Reshaping a minibinder for CbiX

The surface we are looking at belongs to CbiX, a bacterial cobalamin biosynthesis protein. Our 64-residue, three-helix binder covered a patch built from hydrophobic helix faces and glycine-containing loops, with several charged side chains among them.

The target sequence was: MHATILFGHGSRDPAWRKPIDSVAESMRQLSPGSCVRCAFLEITTPDLNSVTAELVATEIKQITIVPMFLGVGRHAREDLPILLNDLRNTYPAVEFILRPSVGEDPRVIEMLAKLSLSEL

The starting binder was: SDEAYRRLRAEMQSDLDYLRNNGGDSPEDQAEMKRLKALIRILDVAKARGNEELISIIAHFYPS

Structure prediction before any mutation:
């Protein structure tokens, strides 16, 4: 059994998670029955550890993490490998797959460029 | 807002400067520097055109 975690940064504004939630909903519509969760690095709940614990409790054996970051930044570059290592040690029977961040896909950068040039 | 744009741009520039000053020569680091430069240009165009919605979207996906 497989699950995907969309991993965002987090914000004091509870409405800031909405774009990430929208991606999760779109994934469920494109692939009915898919298990998609959102988790956040800081401030916003739930965090990565709590979402992972819930998924493992439902006997998920493979978790793919998709960092929803346009830039990795110094903090995310340093923090995510540590978090992932801790998860692998805590849940050795689960296969954790870390995908490149969405900003590393040149199609995402091209889309943002086109949007910035669009009519309002 | 103007404050949101300035803060986000400063964070992107700081990340770019960090890469320039702390190694920056690997193919992976060069690719990240290219992405940061592109994001800064995109943000500047969005600001110049008054596209506050796009600035907000970019901020949601850029780590602080």

All structures and binding outcomes here were computed, and none was measured. Each design was made from the running best, initially the starting binder, and only improvements were carried forward. Residues belong to the binder unless I mark them as the target's.

We began with I42Y in helix 2, where isoleucine rested against target L112 and A113. The predicted interface became far less stable. No reliable bound arrangement emerged, perhaps because tyrosine was too bulky to lie against that target helix.

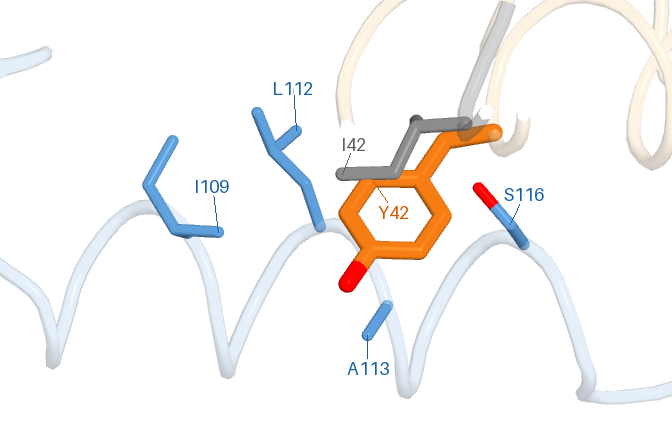
I42Y is shown near target I109, L112, A113 and S116, with the old side chain gray, the new orange and target residues blue. Here and below, any dashes link polar atoms that lie close in one sampled model; the text counts only contacts that most of the models share.

Next came R35N and R49H in helix 2. R35 touched target E104, while R49 lay against target L117 and hydrogen-bonded to its backbone. The predicted effect was a reduction in binding. The new contacts were uncertain, but either shorter side chain may have lacked arginine's reach.

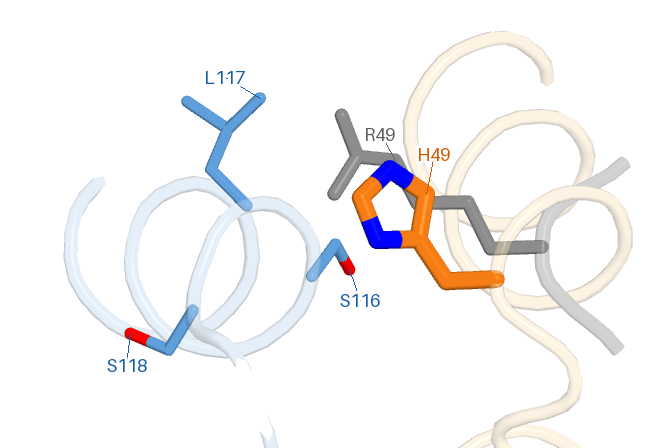
R49H is shown with target S116, L117 and S118.

E52S replaced a helix 3 glutamate that had no lasting target contact. This variant was expected to bind about as well as the running best. Serine found no partner either, which probably explained the indifference.

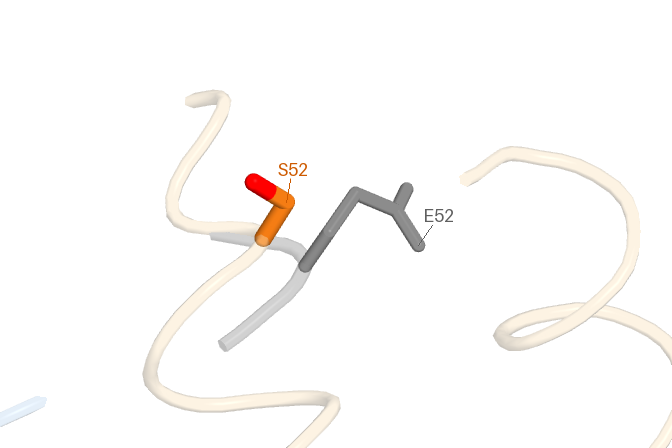
E52S is shown with no target residue close enough to draw.

D15G, in helix 1, and A38R, in helix 2, came together. D15 grazed target G73 and R74, and A38 grazed target I109. The modelled interface was less stable, and the binder's placement became unclear. Glycine may have loosened its helix, or arginine may have crowded a hydrophobic neighbor.

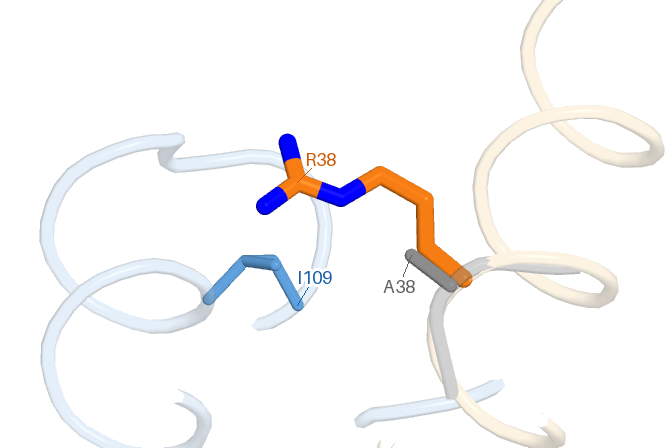
A38R is shown beside target I109.

I58P replaced a helix 3 isoleucine that leaned on target L70. Predicted binding fell. The complex was poorly defined, plausibly because proline, which cannot donate a backbone hydrogen bond, disturbed the helix.

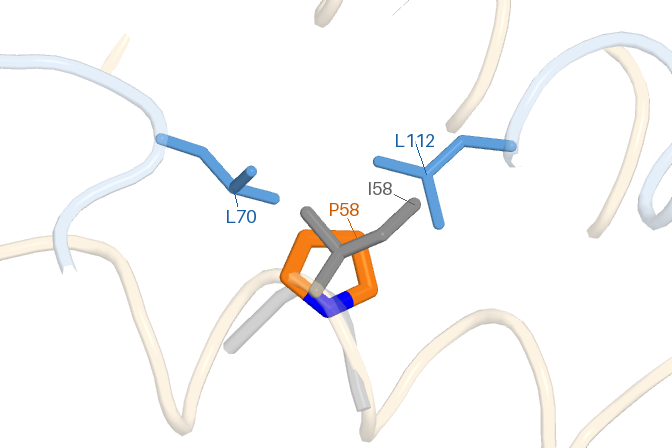
I58P is shown with target L70 and L112.

I42V shortened the side chain facing target L112 and A113, while S64L replaced the terminal serine that brushed target H9. The variant was expected to bind less avidly than the running best. With no dependable structure, I could not separate lost packing at 42 from lost polarity at 64.

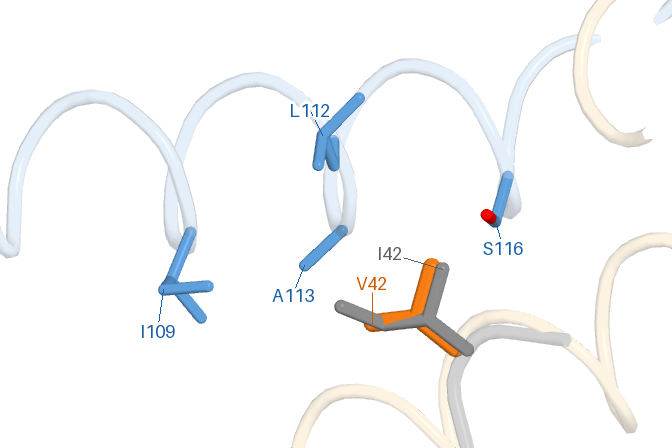
I42V is shown among target I109, L112, A113 and S116.

R35K, A59R and Y62T were then combined. R35 met target E104, A59 in helix 3 met target W16, and Y62 in the tail covered target L70 and G71. The computed interface was far less stable, with no settled geometry. Putting charge beside tryptophan and removing an aromatic ring were both possible costs.

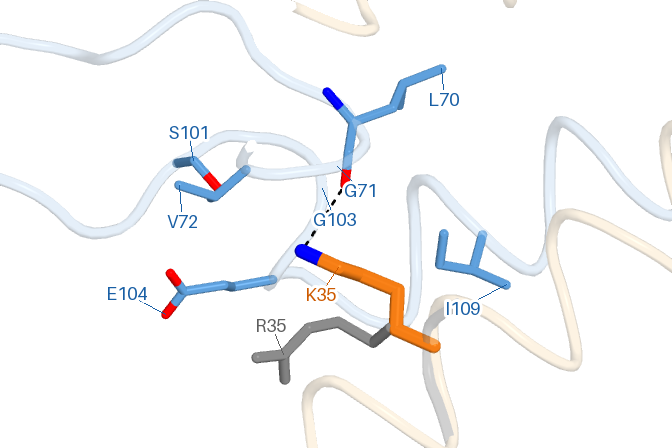
R35K is shown with target residues including L70, G103, E104 and I109.

F61Y added a hydroxyl to a helix 3 ring nestled among target P19, I20, M68 and L70; F61 also shared a backbone hydrogen bond with that leucine. The predicted effect was weaker binding. Tyrosine's contacts could not be assigned, but such a greasy pocket probably offered its hydroxyl no partner.

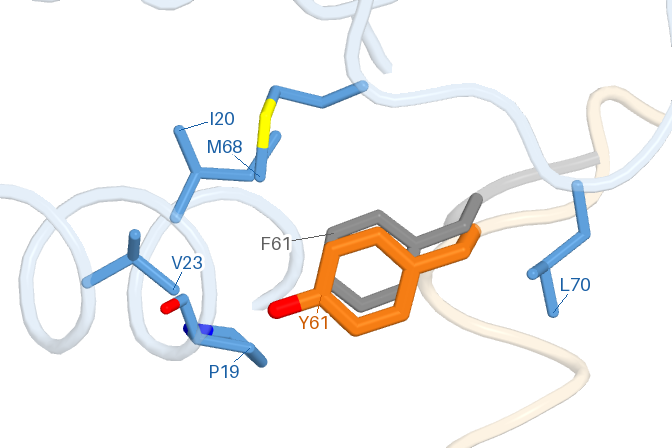
F61Y is shown among target P19, I20, V23, M68 and L70.

E11Y and Y62F followed. E11, in helix 1, had no stable target contact, and Y62 lay over target L70 and G71. This variant was predicted to bind far more avidly and became the running best. Y11 stayed uninvolved, F62 kept the same partners, and S64 gained a hydrogen bond to target S11 and packing against target W16. Removing the hydroxyl may have let the tail settle, although neither replacement was tested alone.

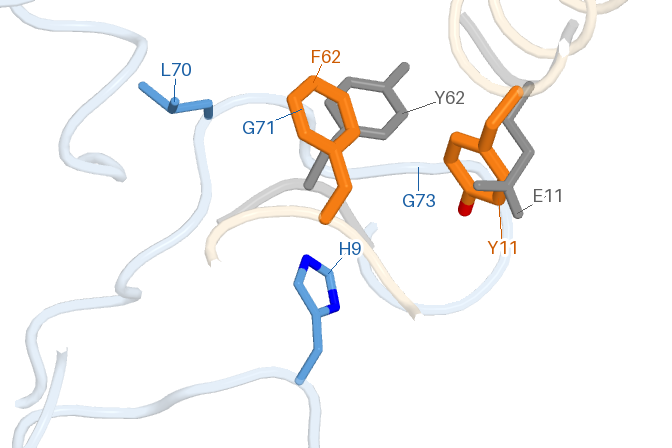
Y62F and E11Y are shown with target H9, L70, G71 and G73.

On that background came D15N, R35H and L54A. D15 skimmed target G73 and R74, R35 touched target E104, and L54 in helix 3 met target L115 and S116. The predicted interface was far less stable. N15 lost steady contact, H35 hydrogen-bonded to the backbone of target L70 and G103, and A54 kept its partners. N51 also gained hydrogen bonds to the target backbone, but these additions perhaps could not repay the lost charges or hydrophobic bulk.

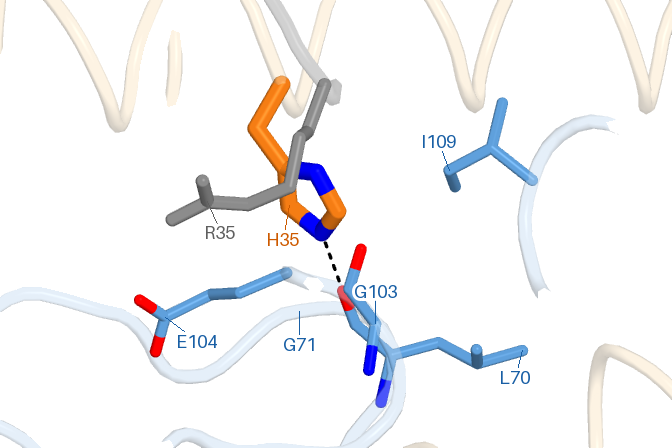
R35H is shown with target L70, G71, G103, E104 and I109.

N51Y changed the loop before helix 3, where asparagine lightly touched target L115 and L120. The effect on computed binding was a reduction. Tyrosine lay against target S116 and L120 and hydrogen-bonded to the backbone of target S118, while V45 lost target L117. The ring may have made its contacts at a neighbor's expense.

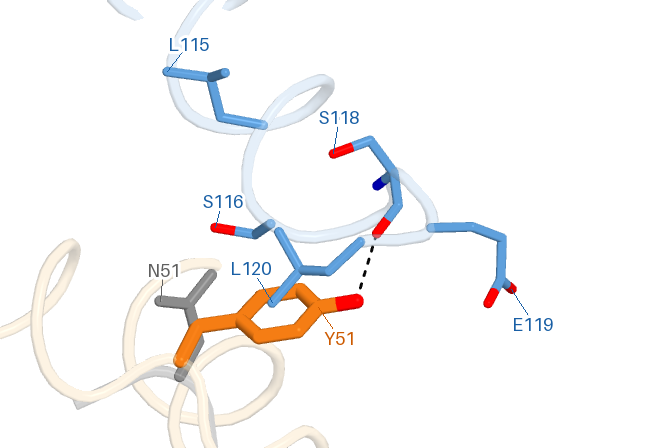
N51Y is shown with target L115, S116, S118, E119 and L120.

V45T replaced that helix 2 valine, which sat against target S116 and L117. The variant was expected to bind more avidly and became the running best. Threonine kept both contacts, and farther away S14 gained a hydrogen bond to target R74. A similar shape with a hydroxyl may have suited this partly polar spot, though the local contacts did not explain the gain.

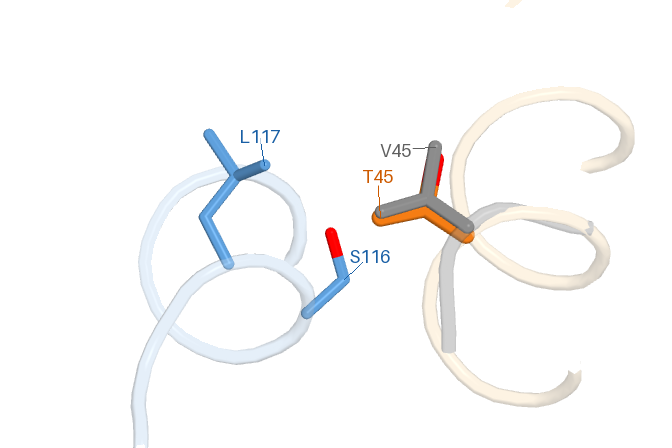
V45T is shown beside target S116 and L117.

I42L and I58T altered the isoleucine facing target L112 and A113 and the one facing target L70, respectively. The modelled interface was far less stable. Both new residues kept those partners, but T45 lost target L117. Altered branching at 42, or a hydroxyl against leucine at 58, may have spoiled the fit.

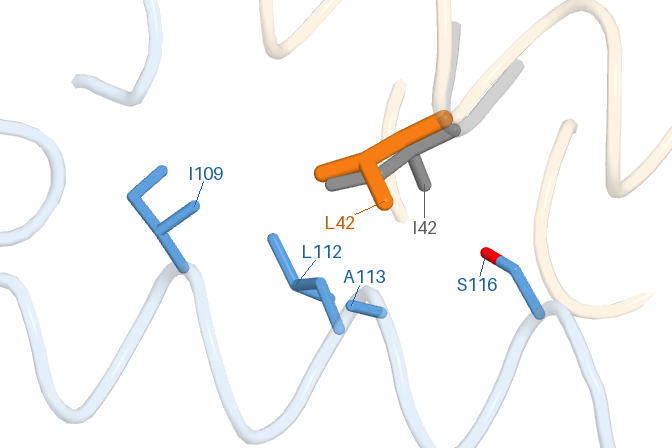
I42L is shown among target I109, L112, A113 and S116.

D15E, I57F and S64Q came next. By now D15 formed a salt bridge with target R74, I57 in helix 3 had no steady partner, and S64 engaged target S11 and W16. The predicted effect was an improvement, giving a new running best. E15 kept the salt bridge and added packing against target R74 and a hydrogen bond to its backbone. F57 reached target P19 and L112, while Q64 retained only the hydrogen bond to target S11. Greater reach at 15 or 57 plausibly helped, but the credit could not be divided.

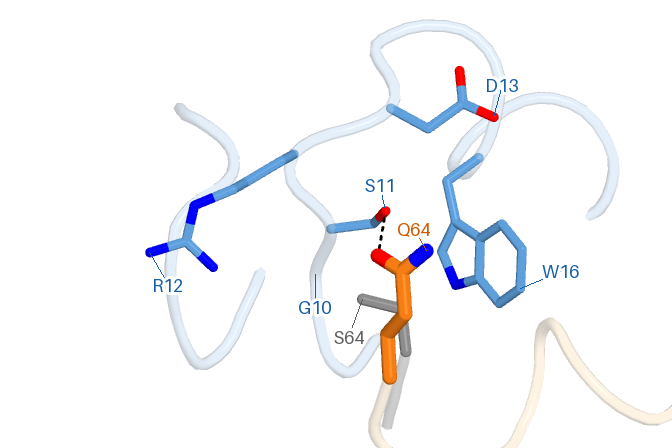
S64Q is shown with target G10, S11, R12, D13 and W16.

Then came R35E, F57Q and I58V. R35 touched target E104, F57 spanned target P19 and L112, and I58 met target L70. The variant was predicted to bind far less avidly. E35 hydrogen-bonded to the backbone of target G71, Q57 only grazed target P19, V58 kept its partner, and F62 lost target G71. Likely costs included negative charge near target E104 and thinner hydrophobic packing.

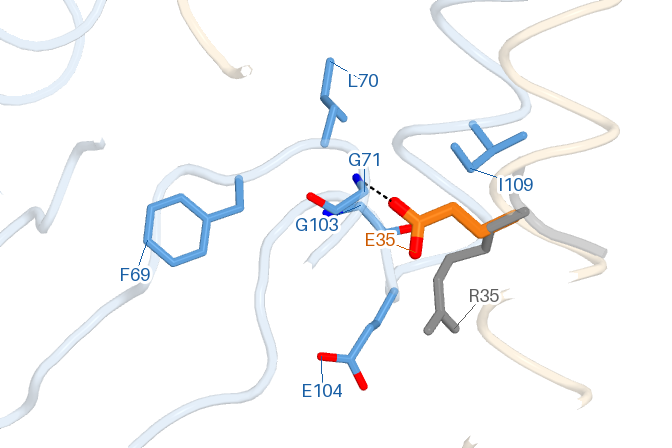
R35E is shown with target residues including G71, G103 and E104.

R20E reversed a charge in helix 1, at a position without persistent target contact. The modelled interface was about as stable as before, so R20 stayed. Glutamate also made no lasting contact, presumably leaving the target little to respond to.

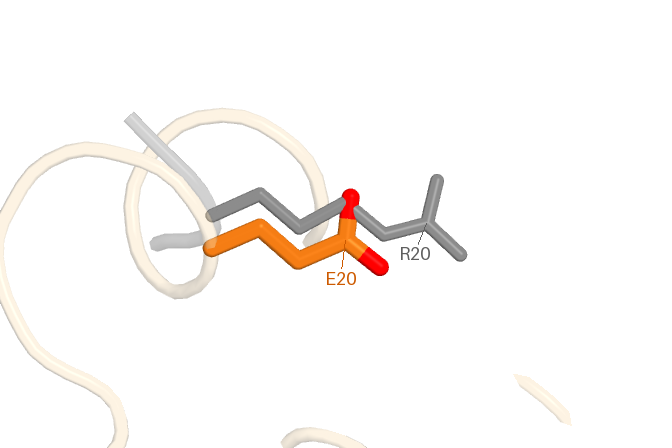
R20E is shown with no target residue near enough to appear.

T45H and A59W enlarged two contact residues: T45 lay against target S116 and L117, and A59 against target W16. Predicted binding dropped sharply. W59 kept its partner, but H45 only brushed its own, and E15 and R49 lost their hydrogen bonds to the target backbone. Either larger ring may have nudged the binder out of position.

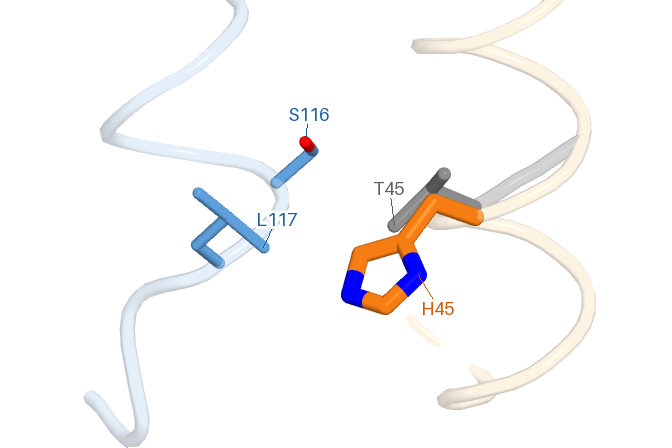
T45H is shown beside target S116 and L117.

F62V replaced the tail ring covering target L70 and G71. This variant was expected to bind less avidly than the running best. Valine made only glancing contact with target H9 and L70, suggesting it was too small to cover the loop.

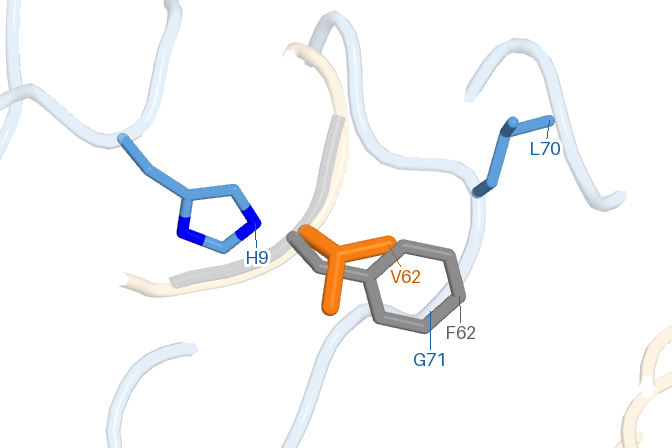
F62V is shown with target H9, L70, G71 and G73.

The overall best design carried E11Y, D15E, V45T, I57F, Y62F and S64Q. It was predicted to bind far better than the start, with a confidently modelled interface.

Its sequence was: SDEAYRRLRAYMQSELDYLRNNGGDSPEDQAEMKRLKALIRILDTAKARGNEELISFIAHFFPQ

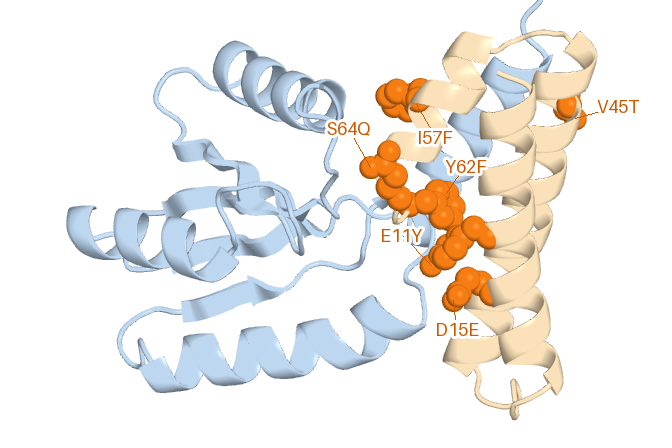
The final complex is shown with the target pale blue, the binder pale orange and side chains differing from the start as orange spheres.

So what did this target want? The predictions favored a closely fitted hydrophobic center, with L39, I42, L54, F57, I58 and F61 covering the surface around target P19, L70, I109, L112 and L115. They favored phenylalanine over valine at 62 and threonine over valine at 45. Around that center, the best design matched charges: E15 and D29 met target R74 and R77, and R35 and R49 met target E104 and E119. Polar Q64 hydrogen-bonded to target S11.

The predictions argued against tyrosine at 42, 51 or 61 and proline at 58. Designs that replaced R35 or enlarged A59 also fared worse, though always alongside other replacements. Above all, they favored preserving shape and charge complementarity, since extra hydrogen bonds did not rescue designs that disturbed them.